The target is the RNA polymerase sigma factor RpoE from Labilithrix luteola.

Target sequence: MSEAYDIAAIFRSYGQFVYTMLRSLGVGASDVDDAFQEVFVVIHRRLATYEERGTLRSWVYGICVRVAKDFRRRASRTREIATDEVPETIDTMTPAEHLGEQQARRILYAILDELDDDKRAVFVLFELEGLPMQEVAASLGCPVQTAYSRLRAAREAVDAALDRLRARRDVK

Starting binder sequence: SDDDDDERRERIRVALDLFRLAIEFWAEDRGDVQWRRIPEVLKNNLKRAFEESGDPDEDDLREFEELERRLRELLRQ

This is the structural model for those sequences.
Amino acid sequence: MSEAYDIAAIFRSYGQFVYTMLRSLGVGASDVDDAFQEVFVVIHRRLATYEERGTLRSWVYGICVRVAKDFRRRASRTREIATDEVPETIDTMTPAEHLGEQQARRILYAILDELDDDKRAVFVLFELEGLPMQEVAASLGCPVQTAYSRLRAAREAVDAALDRLRARRDVK
Amino acid sequence: SDDDDDERRERIRVALDLFRLAIEFWAEDRGDVQWRRIPEVLKNNLKRAFEESGDPDEDDLREFEELERRLRELLRQ
């Protein structure tokens, strides 16, 4: 079977998703538009040579991871001040009032920001996107055993970040 | 001209294809807020690419201007 992938079908299927993926992979809000375009430029250029060796999804995700890593490296070299300085004013938040999607998203991003690039990528692909580990490893360009090792380390880092958030709430 | 100029022109042509697709998809799905933003992003990136080009292809410029006009009409609706 020789179904050719075309850029229009990929752009329709993944265009909105790529934004969410890049943010989860740590691309800041000020860079995400440029990173989005870079992902699809890479896809467009490489599509003619894409062989169906894995899934299209794992191929797209691998491009997202690589582009996000490049943009994160650029951001860390500049004097970009992420608004990482989240005010410590959430101590009065009530459970009944804080169910907003925006607040849940902030907590997730704060946890992911404590992970280095390798831990973050494996956690996003495996835990958030639900890829089987063989696809995660293909997306990351690493051996499967390396992906499992990174996942264990990522889970430990996420647990520690959650414990810190809970400890701050308990201190009142 | 050299390989760097050919690469720059190729990136512009790829970006034009993406810009055209984004406009078409937004025209088909006017309710999707995410698709409303994407054409504007690609337009602005193309403007920068043309400004940085020392010798942009005239057919590429004409296509960009047509796509800009098309986008403006969609925004008016």

Every structure and outcome described here is a computed prediction, and none rests on a binding measurement.

## Variant 1: I38L and R48E

Together, I38L and R48E are predicted to be severely damaging relative to the starting design, the initial reference. In the binder's second helix, Ile38 rests against target Tyr19 and Phe36, while Arg48 forms a salt bridge with target Asp34. The variant cannot be placed reliably on the target. Leucine shifts the branch point of a packed side chain and glutamate would face a like charge, so either could be responsible.

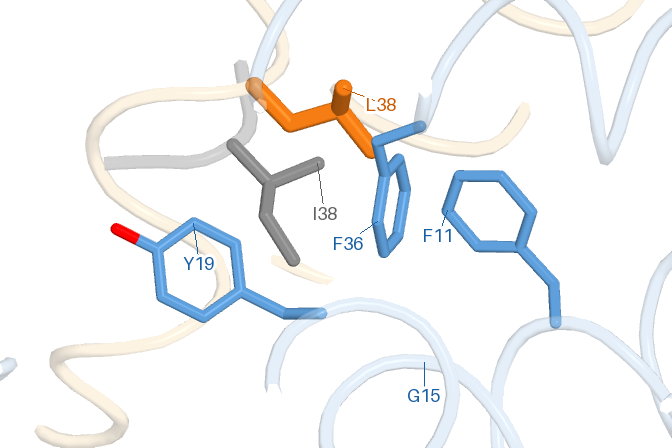
I38L near target Phe11, Tyr19 and Phe36, with the old side chain gray, the new one orange and target residues blue. Throughout, dashed lines are the polar contacts of just the one model drawn; some don't hold up in repeat predictions, and the text doesn't count them.

## Variant 2: L18I and L21H

Combining L18I with L21H gives a large predicted loss. Both leucines lie in the first helix, Leu18 against target Phe40 and Val41, and Leu21 against target Ala8 and Phe11. No dependable complex emerges, perhaps because β-branched isoleucine and polar histidine fit this nonpolar surface poorly.

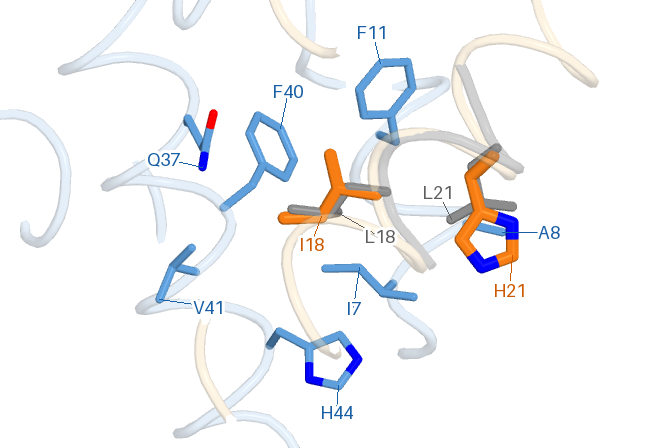
L18I and L21H near target Ala8, Phe11, Phe40 and Val41.

## Variant 3: E7D and F25Y

The pair E7D and F25Y is expected to hurt. In the reference, binder Glu7 pairs with target Arg45, and Phe25 lies across target Ala8, Phe11 and Arg12. The variant's position is uncertain. Aspartate keeps the charge on a shorter side chain, whereas tyrosine adds a hydroxyl that may be costly to bury.

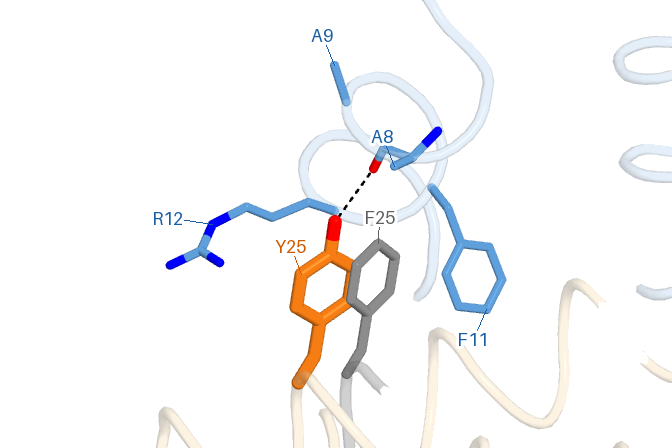
F25Y beside target Ala8, Phe11 and Arg12.

## Variant 4: F25Y and I38V

With F25Y and I38V, predicted binding is greatly reduced, again without a reliable placement. Valine offers less nonpolar surface to target Tyr19 and Phe36 than isoleucine does. The recurrence of F25Y casts suspicion on the hydroxyl, although it is never tested alone.

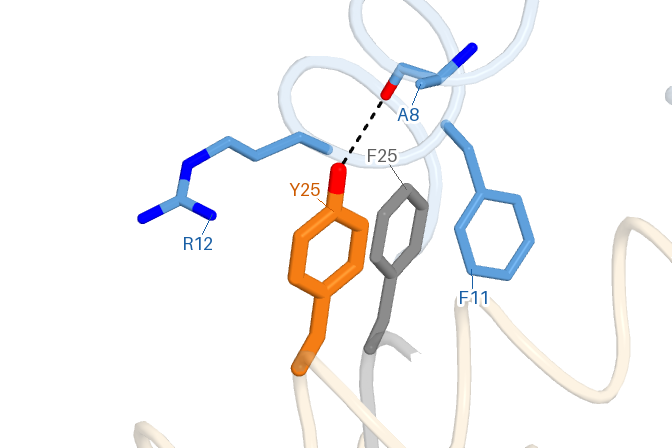
F25Y with target Ala8, Phe11 and Arg12.

## Variant 5: L18F and E28Y

L18F with E28Y is predicted to be very damaging. A phenyl ring may crowd the space that binder Leu18 occupies beside target Phe40 and Val41, and tyrosine cannot reproduce the salt bridge from Glu28 to target Arg12. The modelled arrangement is too uncertain to distinguish these explanations.

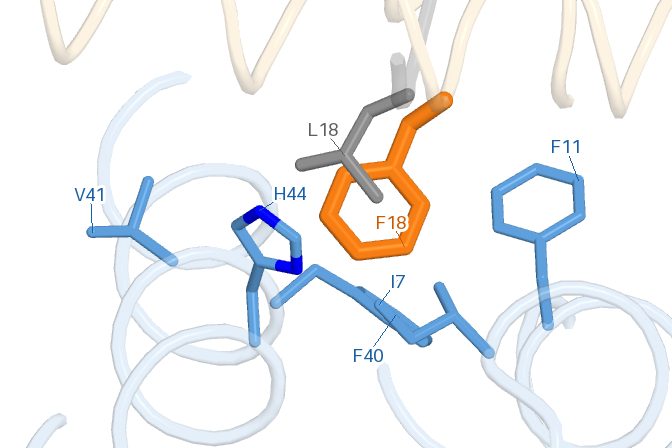
L18F among target Phe11, Phe40 and Val41.

## Variant 6: D17H and V41A

D17H and V41A are predicted to be advantageous, and this variant becomes the reference. In the first helix, His17 hydrogen-bonds to target His44, as Asp17 did. In the second, Ala41 retains the contact of valine with target Asp33, and nearby Ile38 now also reaches target Phe11. The helix may settle slightly differently, but neither mutation can be credited individually.

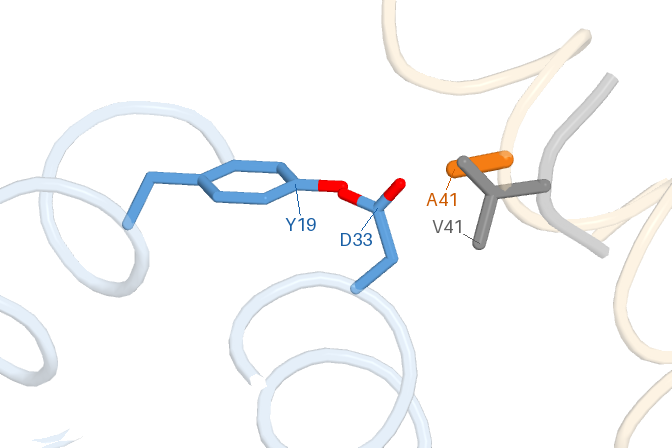
V41A next to target Tyr19 and Asp33.

## Variant 7: Q34G and E73A

Predicted binding is essentially unchanged by Q34G and E73A, and neither is retained. Replacing binder Gln34 with glycine nearly abolishes its contact with target Gln16, which Ile38 now touches. Position 73, in the third helix, has no persistent target contact with either side chain. The Gln34 contact therefore appears dispensable.

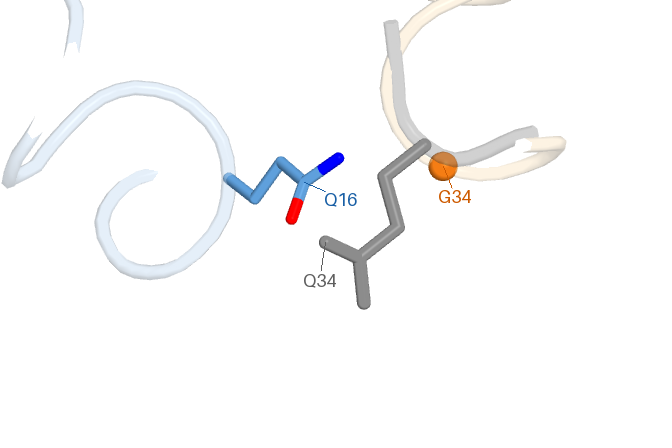
Q34G beside target Gln16.

## Variant 8: A41Y and N45H

A large predicted loss follows A41Y and N45H, with no credible docking arrangement. In the reference, binder Ala41 touches target Asp33, and Asn45 hydrogen-bonds to both the Asp33 backbone and target Gln37. Tyrosine may be too bulky here, and histidine may fail to match the hydrogen-bonding geometry of the amide.

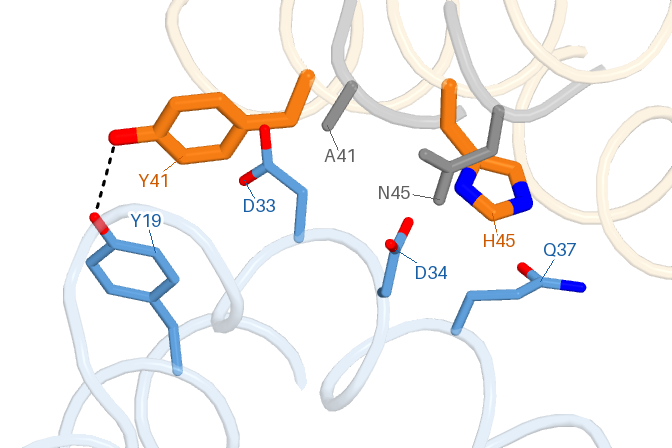
A41Y and N45H near target Tyr19, Asp33 and Gln37.

## Variant 9: L18N and W35Y

L18N and W35Y are expected to hurt badly. Binder Leu18 contacts target Phe11 and Phe40 in the reference, while Trp35 meets target Phe11 and Arg12 from the second helix. The variant has no well-defined position. Asparagine would put a polar group between aromatic rings, and tyrosine would cover less surface than tryptophan, both plausibly weakening the cluster around Phe11.

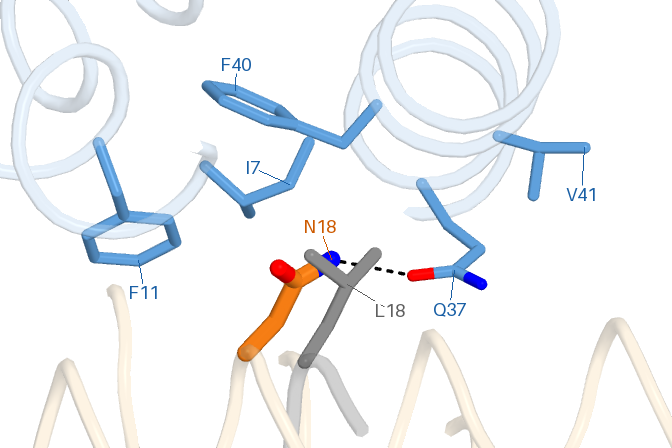
L18N near target Phe11 and Phe40.

## Variant 10: A22Y and F25D

Predicted binding falls sharply with A22Y and F25D, and the complex cannot be modelled reliably. Binder Ala22 and Phe25 both touch target Phe11 in the reference, so tyrosine may crowd that ring while aspartate removes its nonpolar cover. Any attraction between the aspartate and target Arg12 appears insufficient to compensate.

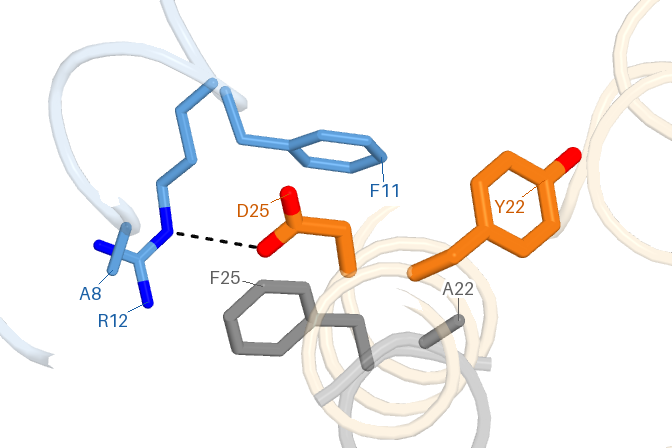
A22Y and F25D near target Ala8, Phe11 and Arg12.

## Variant 11: L21V and R48Y

The mutations L21V and R48Y are predicted to be highly damaging. Valine may be too short to reach target Ala8 and Phe11 as Leu21 does, and tyrosine forfeits the salt bridge from Arg48 to target Asp34. Without a trustworthy placement, both explanations remain inferences.

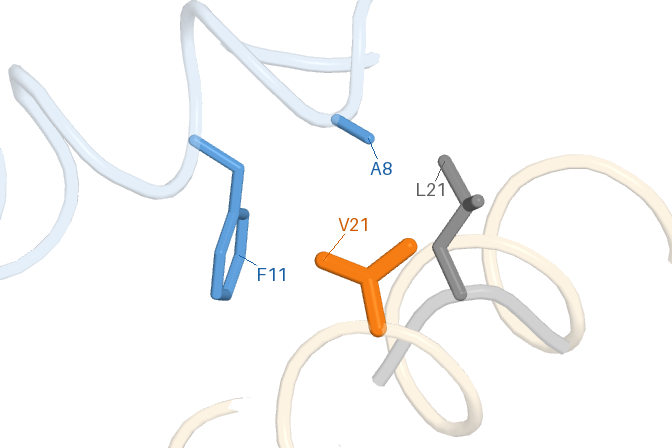
L21V facing target Ala8 and Phe11.

## Variant 12: P39G and D55R

P39G and D55R produce a large predicted gain, making this variant the new reference. Neither position, 39 in the second helix or 55 in a loop, contacts the target consistently before or after mutation. Elsewhere, binder Glu10 gains contacts with target His44 and Arg45, and Ile38 with target Gln16, while Leu42 and Asn45 no longer nestle against target Gln37.

These shifts do not readily explain the gain. Removing proline may relieve strain in the helix, and the charge reversal may favor the fold of this acidic binder, but the two effects are not separated.

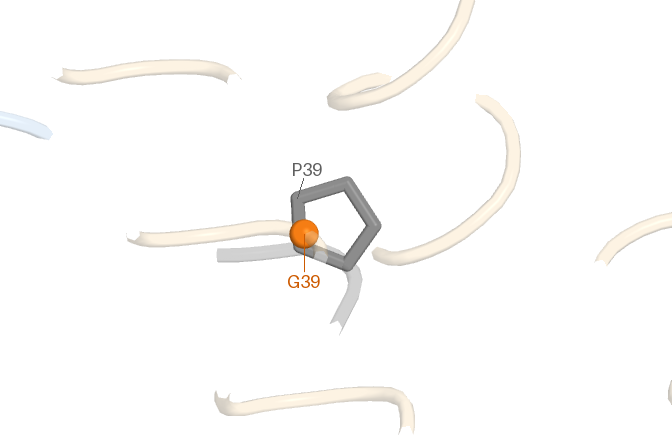
P39G, with no target residue close enough to be drawn.

## Variant 13: L18V and F25Q

L18V with F25Q is expected to hurt considerably. Binder Val18 still touches target Phe11 and Phe40 but loses the contact of leucine with target Ile7. Gln25 remains against target Phe11 and Arg12, though with a polar amide in place of a ring. Binder Glu28 and Trp35 both lose their interactions with Arg12, and Glu10 leaves target His44, suggesting a loosening that spreads beyond the mutated sites.

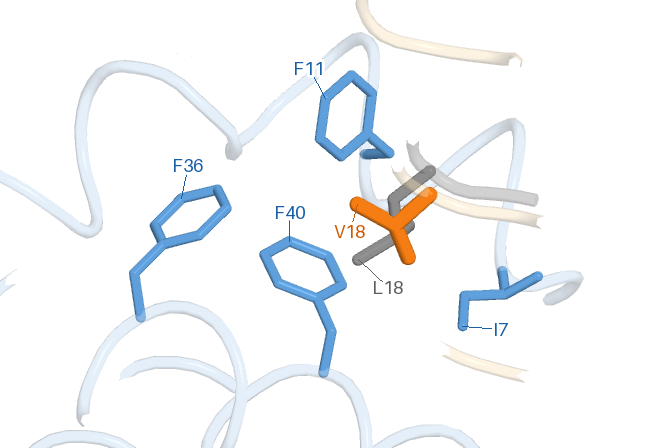
L18V among target Ile7, Phe11 and Phe40.

## Variant 14: V14A and I38F

Under V14A and I38F, predicted binding is much reduced. Binder Ala14 keeps the contacts of valine with target Val41 and His44, using a smaller side chain. Phe38 retains target Phe11 and Phe36 but loses Gln16 and Tyr19, so the ring probably fits less well than isoleucine. Binder His17 regains its hydrogen bond to His44, but Glu10 no longer lies against His44 and Arg45, and Asp32 loses its hydrogen bond to Gln16.

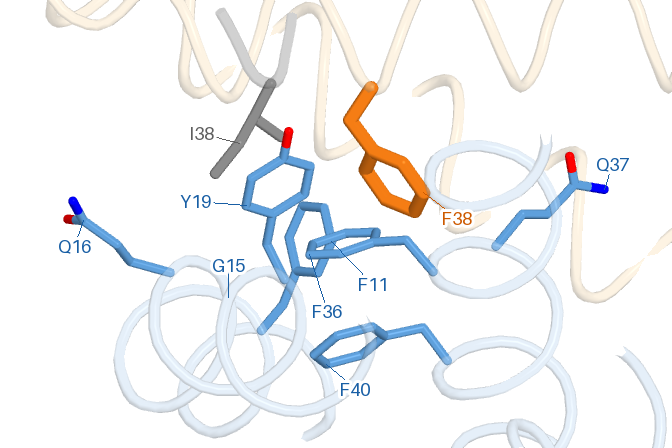
I38F near target Phe11, Gln16, Tyr19 and Phe36.

## Variant 15: L21Y and F25L

L21Y and F25L are predicted to be tolerated, and the reference stays as it is. Binder Tyr21 preserves the contacts with target Ala8 and Phe11, Leu25 preserves those with Phe11 and Arg12, and Trp35 gains target Gly15. Position 25 thus need not be aromatic, at least when position 21 is. Substantial hydrophobic bulk across the two may be what matters.

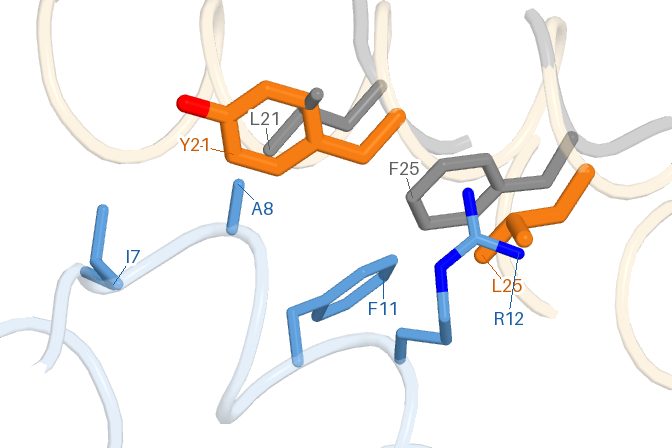
L21Y and F25L beside target Ala8, Phe11 and Arg12.

## Variant 16: A15E and E28R

A15E and E28R bring a large predicted loss. Binder Ala15 only grazes target Gln37, and glutamate adds a charge with just marginal contact to Gln37 and Val41. Arg28 replaces the salt bridge to target Arg12 with a like-charge pairing, the most evident likely cause. Binder Leu42 and Asn45 recover their contacts with Gln37, while Ala22 loses target Phe11 and Glu10 loses target His44.

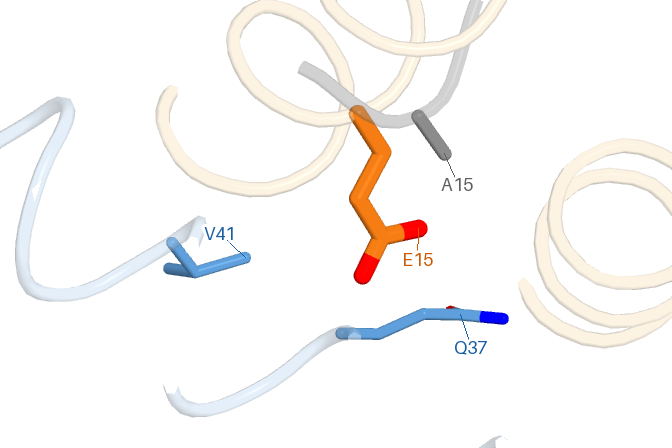
A15E near target Gln37 and Val41.

## Variant 17: V14A and D32F

Pairing V14A with D32F is predicted to be strongly damaging. Binder Ala14 again touches target Val41 and His44, and Glu10 again withdraws from His44 and Arg45, a repetition suggesting that valine helps seat the first helix. In the loop, Phe32 loses the hydrogen bond of aspartate to target Gln16 and finds no lasting replacement. Binder Trp35 also parts from Gln16.

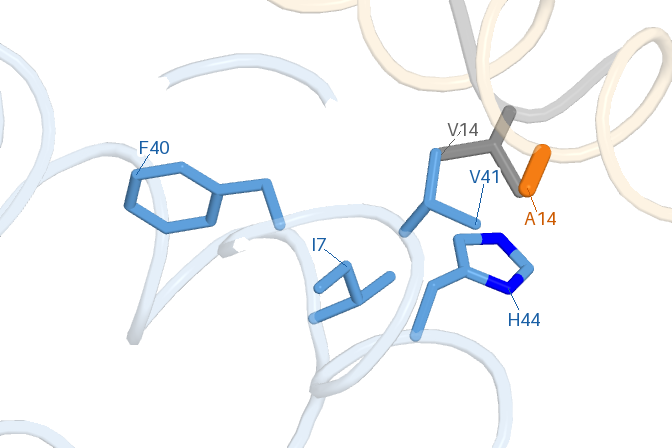
V14A beside target Val41 and His44.

## Variant 18: E7D and A41I

E7D and A41I leave predicted binding about the same and are not carried forward. Binder Asp7 maintains the salt bridge with target Arg45, which points to F25Y as the likelier problem in variant 3. Ile41 keeps target Asp33 and takes over the contact with target Tyr19 from Ile38. Position 41 can evidently hold more than alanine, so smallness alone is unlikely to explain variant 6.

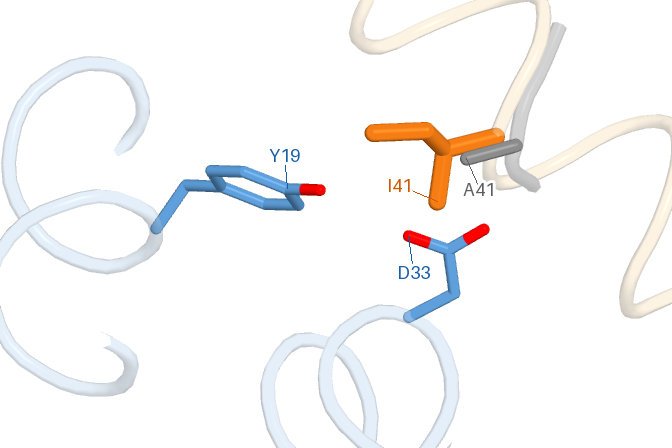
A41I next to target Tyr19 and Asp33.

## What the predictions favor

The best design is variant 12, which carries D17H, P39G, V41A and D55R and is predicted to bind far better than the start, with a confidently modelled interface.

Final binder sequence: SDDDDDERRERIRVALHLFRLAIEFWAEDRGDVQWRRIGEALKNNLKRAFEESGRPDEDDLREFEELERRLRELLRQ

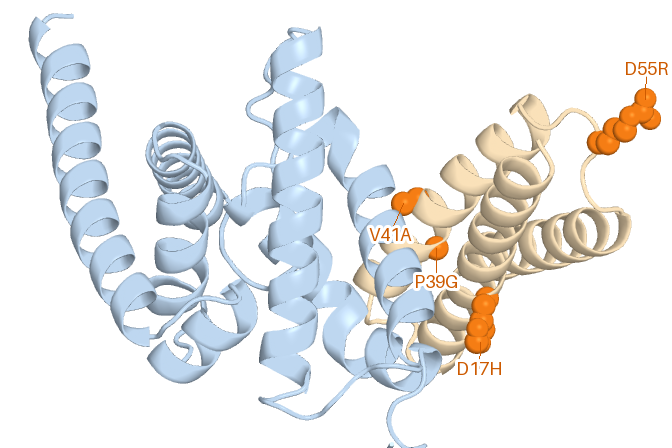
The whole final complex, with the target pale blue, the binder pale orange and side chains that differ from the start as orange spheres.

The predictions favor a hydrophobic cluster around target Phe11, formed by binder Leu18, Leu21, Ala22, Phe25, Trp35 and Ile38, and extended by Val14 against target Val41 and His44. Because mutations come in pairs, individual preferences remain inferences. Leucine at 18, isoleucine at 38 and valine at 14 appear worth keeping, since every replacement accompanies a predicted loss. Positions 21 and 25 favor large, mostly nonpolar side chains, either Leu with Phe or Tyr with Leu, and position 41 accepts an aliphatic residue.

Around this core, the models favor acidic binder residues at 7 and 10 for target Arg45 and at 28 for target Arg12, arginine at 48 for target Asp34, and hydrogen bonds from Asp32 and Asn45 to target Gln16 and Gln37. They disfavor polar side chains at 18 and 25, aromatic rings at 18, 22, 38 and 41, and charge reversals at the salt bridges. Positions outside the interface also deserve attention, as the largest predicted gain comes from mutating two residues with no steady contact to the target.